# Designing a minibinder against an NTP transferase domain protein

The target is an NTP transferase domain-containing protein from an Acidimicrobiia bacterium. The site is a largely helical surface bordered by loops, where hydrophobic side chains lie among acidic ones.

Target sequence: MRTIGIITAGGSSSRMGTDKAEIEVEGVAMIDRIADTLLAHVDEVLVVGGNRPGSLVDHDEIQGPLAGLAAGLAAADGADAVFFSAVDHPFLQAETVRRLINRFEGSSAVVPVDREGIRQVLCAVYSPIWAEQAEFEGITLKGNVQSLIERLGYTPIEPREWEGWEEDGRSWFSVDSSTRLEDGLRRFGGR

Starting binder, 65 residues: SRRERRRREFDNVLEQFRQMLESLLELYEEMEKKGNKQGLELIERAIKRPLSYYKRRFERILRSQ

In silico complex, binder last:
Amino acid sequence: MRTIGIITAGGSSSRMGTDKAEIEVEGVAMIDRIADTLLAHVDEVLVVGGNRPGSLVDHDEIQGPLAGLAAGLAAADGADAVFFSAVDHPFLQAETVRRLINRFEGSSAVVPVDREGIRQVLCAVYSPIWAEQAEFEGITLKGNVQSLIERLGYTPIEPREWEGWEEDGRSWFSVDSSTRLEDGLRRFGGR
Amino acid sequence: SRRERRRREFDNVLEQFRQMLESLLELYEEMEKKGNKQGLELIERAIKRPLSYYKRRFERILRSQ
Repeated sequence: MRTIGIITAGGSSSRMGTDKAEIEVEGVAMIDRIADTLLAHVDEVLVVGGNRPGSLVDHDEIQGPLAGLAAGLAAADGADAVFFSAVDHPFLQAETVRRLINRFEGSSAVVPVDREGIRQVLCAVYSPIWAEQAEFEGITLKGNVQSLIERLGYTPIEPREWEGWEEDGRSWFSVDSSTRLEDGLRRFGGR
Repeated sequence: SRRERRRREFDNVLEQFRQMLESLLELYEEMEKKGNKQGLELIERAIKRPLSYYKRRFERILRSQ
């Protein structure tokens, strides 16, 4: 099974003076931490949006993270699975990536549900066969990633299951401020 | 038995395929009713990859021993 990791880095919003992808966590840029984690279990990593050389461009007719998913799925033609990751999840665990990929059966997305019941669609496995469905969802239906998986189907991974993977929610802990970074390092940092 | 497991797998995949086609048909009819030519073109493109996927799924089930 060929699997591609997609990191959605956001568009050129880095023109606000700070590129979040380049913020360092324990001495390594967030985007590099995530790429290294994904490469333990995926065959290739592609970046959508952001400022790194070779990055793909977000779909320009779609709003929000679905723009990155639609572009990433289209670029992953020929792969069997895509792991889709936000760039601000620097504590993503390789074991969680492996476990989510192992639950993928070829079509329905595999999506962890956090302890508050929120579907973590930016830390999840998708099928490349839905590339044009993602495009249709964003352009014509004005939907988002949540509405896409509701229409196309998904396998929820509940806390009872992922807590057995020694996952404590760190894989989808979003670092969107210096306060969140400090909190994340206190809770999940080290070694 | 193996024959029973193969039949259940085939039926499950067939139901997934039917649901996908029915969803696309409903969307197509809605776009047709609205006269949304871009939506129609997108839906017509959206069936190709799933068709190839389900074709391979059925072939694997029928060839499985």

The binder starts with two helices against the target. Its Leu27, Met31, Leu42 and Ile43 gather around target Phe136, while its Arg45 and Arg49 form salt bridges to target Glu135 and Glu132, respectively.

Every structure here, and every verdict on whether binding rises, falls or holds, is computed rather than measured. Each trial mutates the best design so far, called the template, and is compared with it.

## Trial 1: Ala46His

So if I introduce Ala46His, does binding go down?

Result: Yes, predicted binding drops sharply.

Ala46, on the binder's second helix, rests against target Glu132 and Gln133. With histidine there, no reliable bound arrangement emerges. The likely reason is that a ring cannot fit where a methyl group sits.

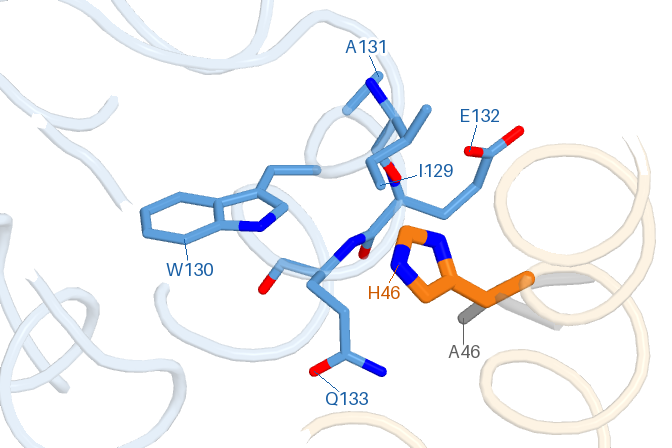
Ala46His near target Glu132 and Gln133, with the old side chain gray, the new one orange and target residues blue. Each close-up shows one of several predicted models, with close polar atoms joined by dashes; a bond that most other predictions lack is treated as absent in the text.

## Trial 2: Ile43Leu

Consider Ile43Leu. Does it raise, lower or preserve binding?

Result: It raises predicted binding greatly.

Both side chains lie against target Phe136, so the contacts do not explain the gain. Leucine branches farther from the backbone and generally suits a helix better, which may help it settle against the ring. Leu43 enters the template.

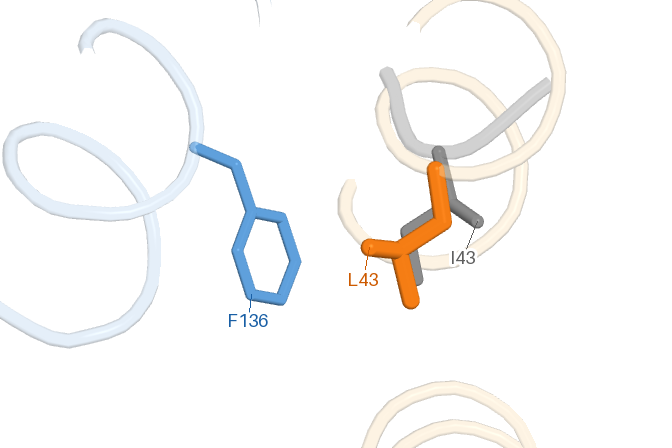
Ile43Leu beside target Phe136.

## Trial 3: Leu27Ser and Ala46Ile

Would ordering Leu27Ser with Ala46Ile give me a better binder than I have now?

Result: No, a much worse one is predicted.

On the first helix, Leu27 touches target Phe136, Leu141 and Arg151. Serine keeps only Phe136 of these, adding a hydrogen bond to target Gln133. Ile46 also reaches Phe136, while binder Leu43 loses it. Lost hydrophobic surface, crowding at 46, or both could be responsible.

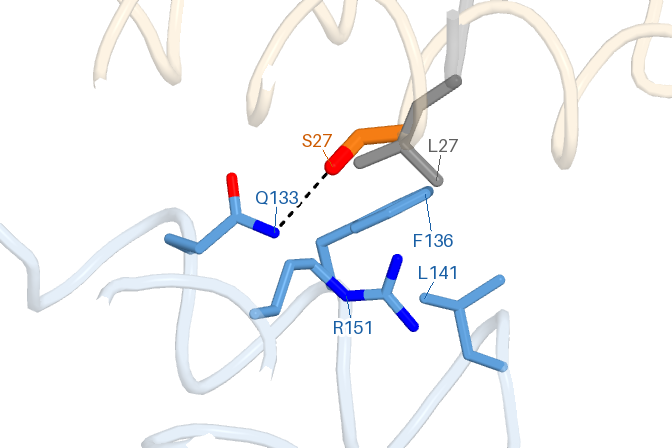
Leu27Ser among target Gln133, Phe136, Leu141 and Arg151.

## Trial 4: Met20Arg and Leu42Ile

What happens to binding when the binder carries Met20Arg and Leu42Ile?

Result: Predicted binding improves.

Met20, on the first helix, leans on target Trp130. Arginine instead lies along target Ile129 and hydrogen bonds to Ser107 and the Leu152 backbone, using both its long stem and its polar tip. Ile42 retains leucine's contacts with target Phe136 and Ile139 and adds Glu135. Either mutation could supply the gain, and both join the template.

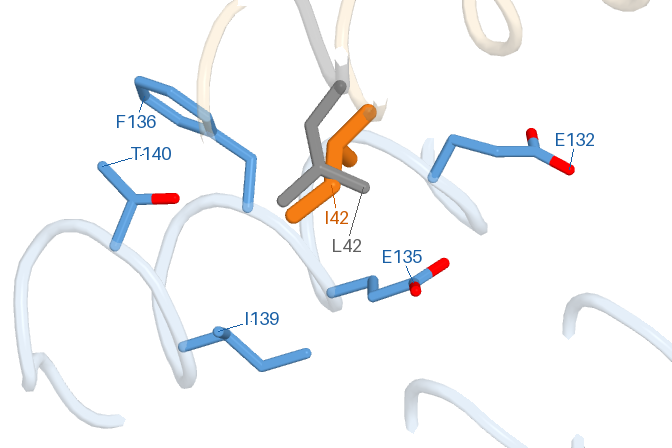
Leu42Ile near target Glu135, Phe136 and Ile139.

## Trial 5: Gly39Met and Ala46Pro

So if I introduce Gly39Met and Ala46Pro, does binding go down?

Result: Yes, it falls steeply in the prediction.

In the template, binder Gly39 grazes target Phe136 and Thr140, and Ala46 meets Glu132. The variant yields no dependable complex. Methionine may need more room than exists, and proline may distort the second helix.

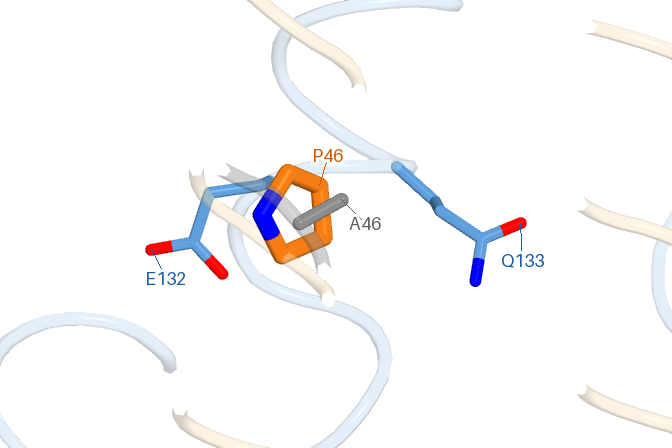
Ala46Pro near target Glu132 and Gln133, with the variant laid onto the earlier design's pose.

## Trial 6: Arg49Lys

Consider Arg49Lys. Does it raise, lower or preserve binding?

Result: It roughly preserves predicted binding.

Arg49 lies across target Ile129 and Ala131 and forms a salt bridge with Glu132. Lysine gives up Ala131 but keeps the others and also pairs with target Asp77. Either long, positive side chain seems to suit this acidic patch. With no clear gain, the template retains arginine.

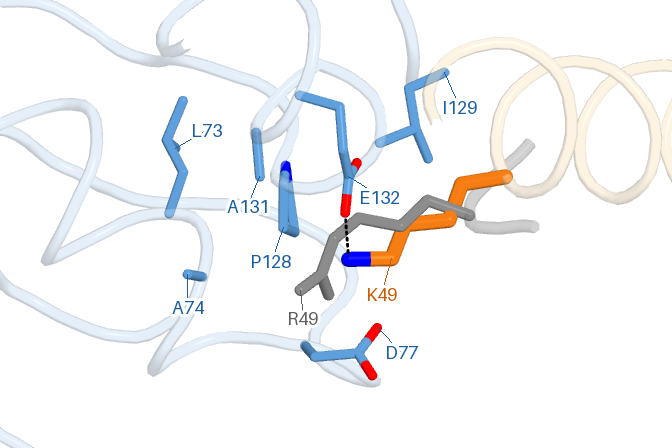
Arg49Lys among target Asp77, Ile129, Ala131 and Glu132.

## Trial 7: Tyr54Leu and Arg60Ser

Would ordering Tyr54Leu with Arg60Ser give me a better binder?

Result: No, it is expected to be worse.

Late in the second helix, Tyr54 brushes target Gly106, Ser107 and Ile129, and Arg60 forms a salt bridge with target Asp80. Neither replacement holds a lasting contact. Losing the charge pair is a plausible cost, though the tyrosine may matter too.

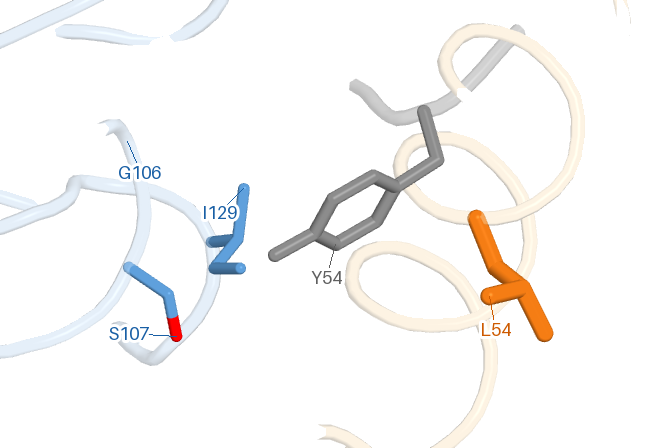
Tyr54Leu near target Gly106, Ser107 and Ile129.

## Trial 8: Asn36Tyr and Ile42Tyr

What happens when the binder carries Asn36Tyr and Ile42Tyr?

Result: Predicted binding deteriorates badly.

Asn36, in the binder's connecting loop, only skims target Thr140, whereas Ile42 nestles against target Glu135, Phe136 and Ile139. With both tyrosines, the binder finds no convincing placement. Crowding at the closely packed position 42 seems likelier, but neither mutation is tested alone.

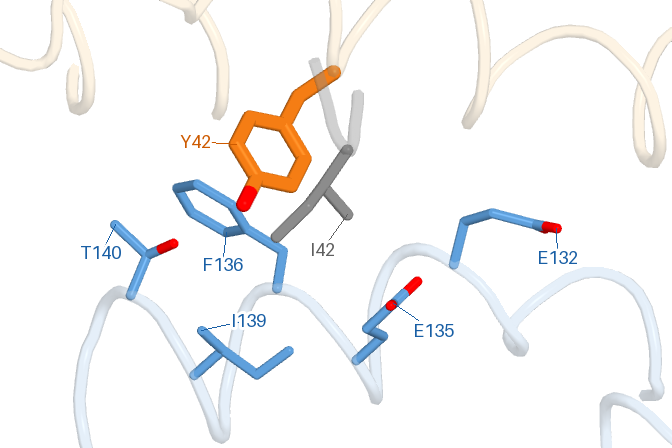
Ile42Tyr beside target Glu135, Phe136 and Ile139.

## Trial 9: Pro50Val and Ser64Ala

So if I introduce Pro50Val and Ser64Ala, does binding go down?

Result: No, predicted binding goes up.

Pro50 hardly reaches target Ile129, while valine packs against it and restores a backbone NH to the second helix. Position 64, in the binder's tail, makes no lasting target contact either way. Valine is therefore the more plausible contributor, though this is not isolated. Both mutations enter the template.

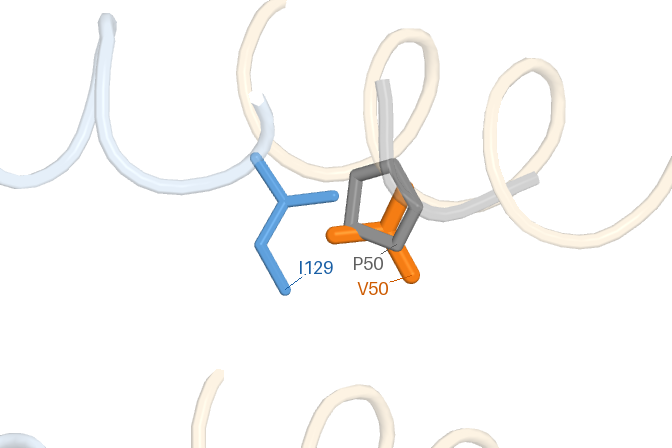
Pro50Val beside target Ile129.

## Trial 10: Arg20Met and Arg49Asn

Consider Arg20Met with Arg49Asn. Does the pair raise, lower or preserve binding?

Result: It lowers predicted binding.

Methionine cannot reproduce Arg20's hydrogen bonds to target Ser107 and Leu152, and makes only glancing contact. Asn49 hydrogen bonds to target Glu132 but loses the salt bridge and the packing on Ile129 and Ala131. Both losses may count.

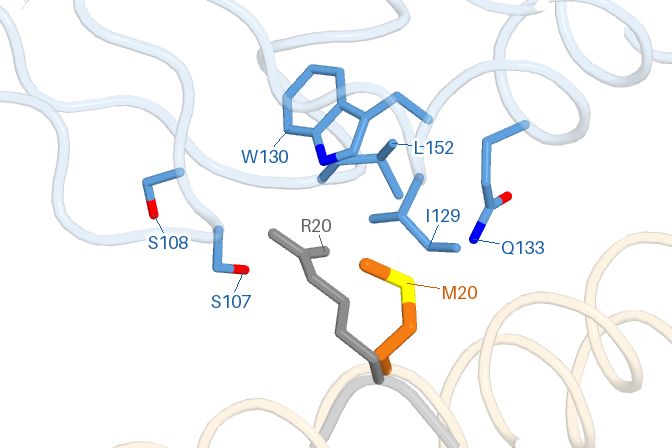
Arg20Met among target Ser107, Ile129, Trp130, Gln133 and Leu152.

## Trial 11: Gln16Lys

Would ordering Gln16Lys give me a better binder?

Result: No, the prediction is a worse binder.

Gln16, on the first helix, hydrogen bonds to the backbone of target Glu105 and rests on Ser107. Lysine scarcely meets either, and nearby binder Arg20 loses its bonds to Ser107. A positive charge might look attractive near a glutamate, but this loop appears better served by a neutral amide engaging its backbone.

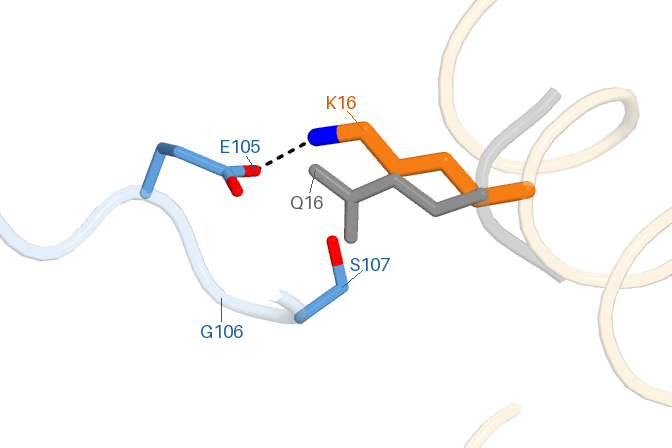
Gln16Lys beside target Glu105, Gly106 and Ser107.

## Trial 12: Ile42Val and Arg49Trp

What happens when the binder carries Ile42Val and Arg49Trp?

Result: Predicted binding deteriorates severely.

No trustworthy complex emerges. Valine shortens the side chain that meets target Phe136 and Ile139, while tryptophan replaces the flexible, charged partner of target Glu132 with a rigid, neutral ring system. Either could unseat the second helix.

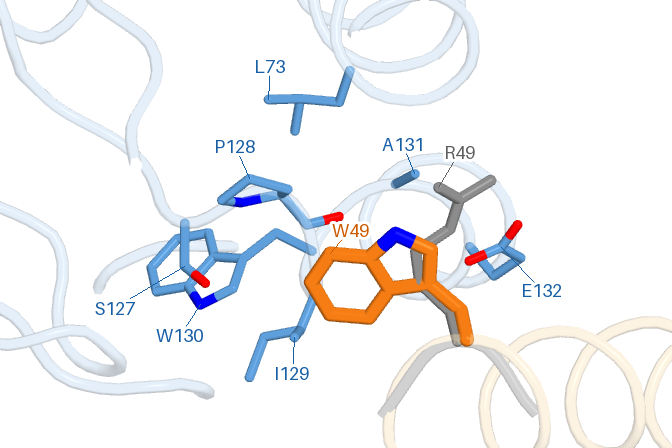
Arg49Trp near target Ile129, Ala131 and Glu132, with the variant laid onto the earlier design's pose.

## Trial 13: Asn36Ser and Gly39Phe

So if I introduce Asn36Ser and Gly39Phe, does binding go down?

Result: Yes, a large drop is predicted.

Ser36 gives up asparagine's faint contact with target Thr140. Phe39 packs against that threonine far more than glycine does, but binder Met31 loses it, and binder Arg20 loses some contacts farther along. The ring may be shifting the whole binder, so a new contact need not be a net gain.

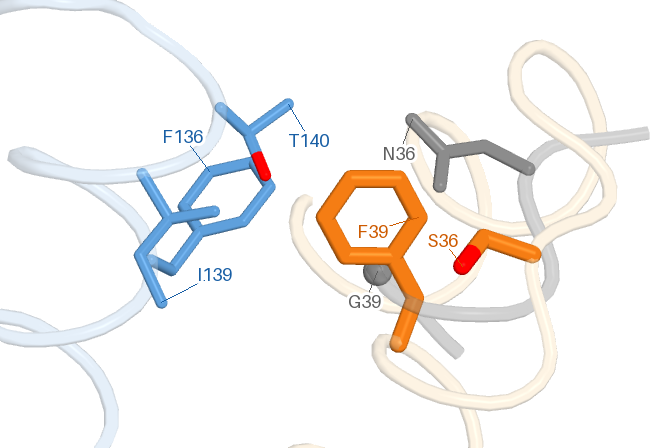
Gly39Phe and Asn36Ser near target Phe136, Ile139 and Thr140.

## Trial 14: Arg20Ile and Arg49Lys

Consider Arg20Ile with Arg49Lys. Does the pair raise, lower or preserve binding?

Result: Predicted binding is lowered.

Ile20 only grazes target Ser107 and Gln133, without arginine's hydrogen bonds. Lys49 keeps the salt bridge to target Glu132 and again adds Asp77. Since Arg49Lys alone is about neutral on an earlier template, the loss of Arg20 is the likelier cause.

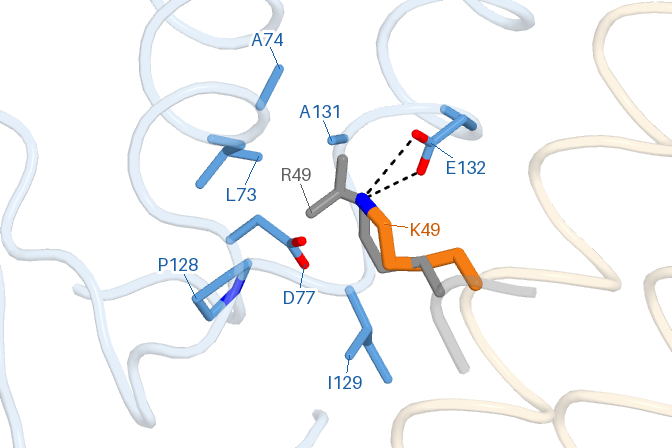
Arg49Lys near target Asp77, Ile129 and Glu132.

## Trial 15: Arg49Asn and Arg56Lys

Would ordering Arg49Asn with Arg56Lys give me a better binder?

Result: No, it is predicted to be far worse.

Asn49 again trades packing and a salt bridge for a hydrogen bond to target Glu132. Farther along the helix, Arg56 hydrogen bonds to the backbone of target Ala79, whereas lysine finds no stable partner. Charge alone may be insufficient at 56, but the two effects cannot be separated.

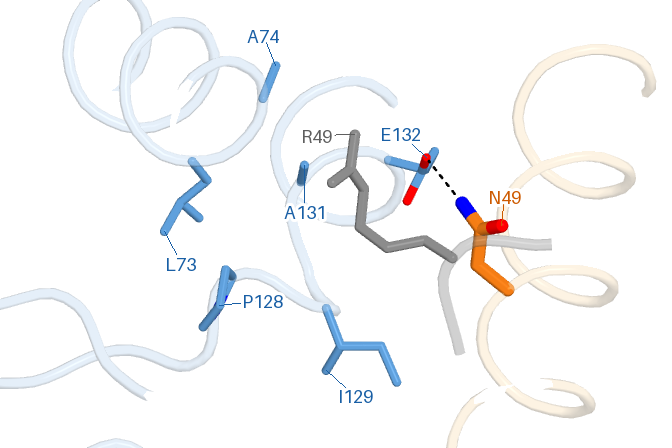
Arg49Asn near target Ile129, Ala131 and Glu132.

## What this target wants from a binder

The best design comes from trial 9 and carries Met20Arg, Leu42Ile, Ile43Leu, Pro50Val and Ser64Ala. Its interface is modelled with confidence, and its predicted binding is far better than the start's.

Final binder: SRRERRRREFDNVLEQFRQRLESLLELYEEMEKKGNKQGLEILERAIKRVLSYYKRRFERILRAQ

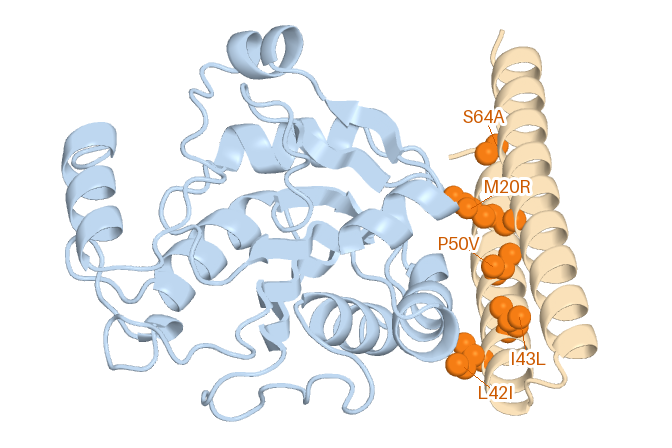
The whole final complex, with the target pale blue, the binder pale orange and side chains that differ from the start as orange spheres.

The predictions favor medium-sized hydrophobic side chains around target Phe136: binder Leu27, Met31, Ile42 and Leu43, with the clearest evidence for leucine at 43. Near target Ile129, they favor the design with binder Val50, while binder Tyr53 and Tyr54 add aromatic packing.

Around these patches, they favor polar side chains with suitable reach. Binder Gln16 and Arg20 engage the target's Glu105 to Ser107 loop, and position 49 takes arginine or lysine opposite target Glu132. Binder Arg45 and Arg60 pair with target Glu135 and Asp80, while binder Arg56 and Arg57 bond to target backbone, though none of these last arginines is tested alone.

The predictions argue against enlarging binder Ala46 or Gly39, placing lysine at 16 or tyrosine at 42, making 20 hydrophobic, and removing the charge at 49. Only Ala46His and Gln16Lys establish their costs individually, so the other cautions remain inferences from paired mutations.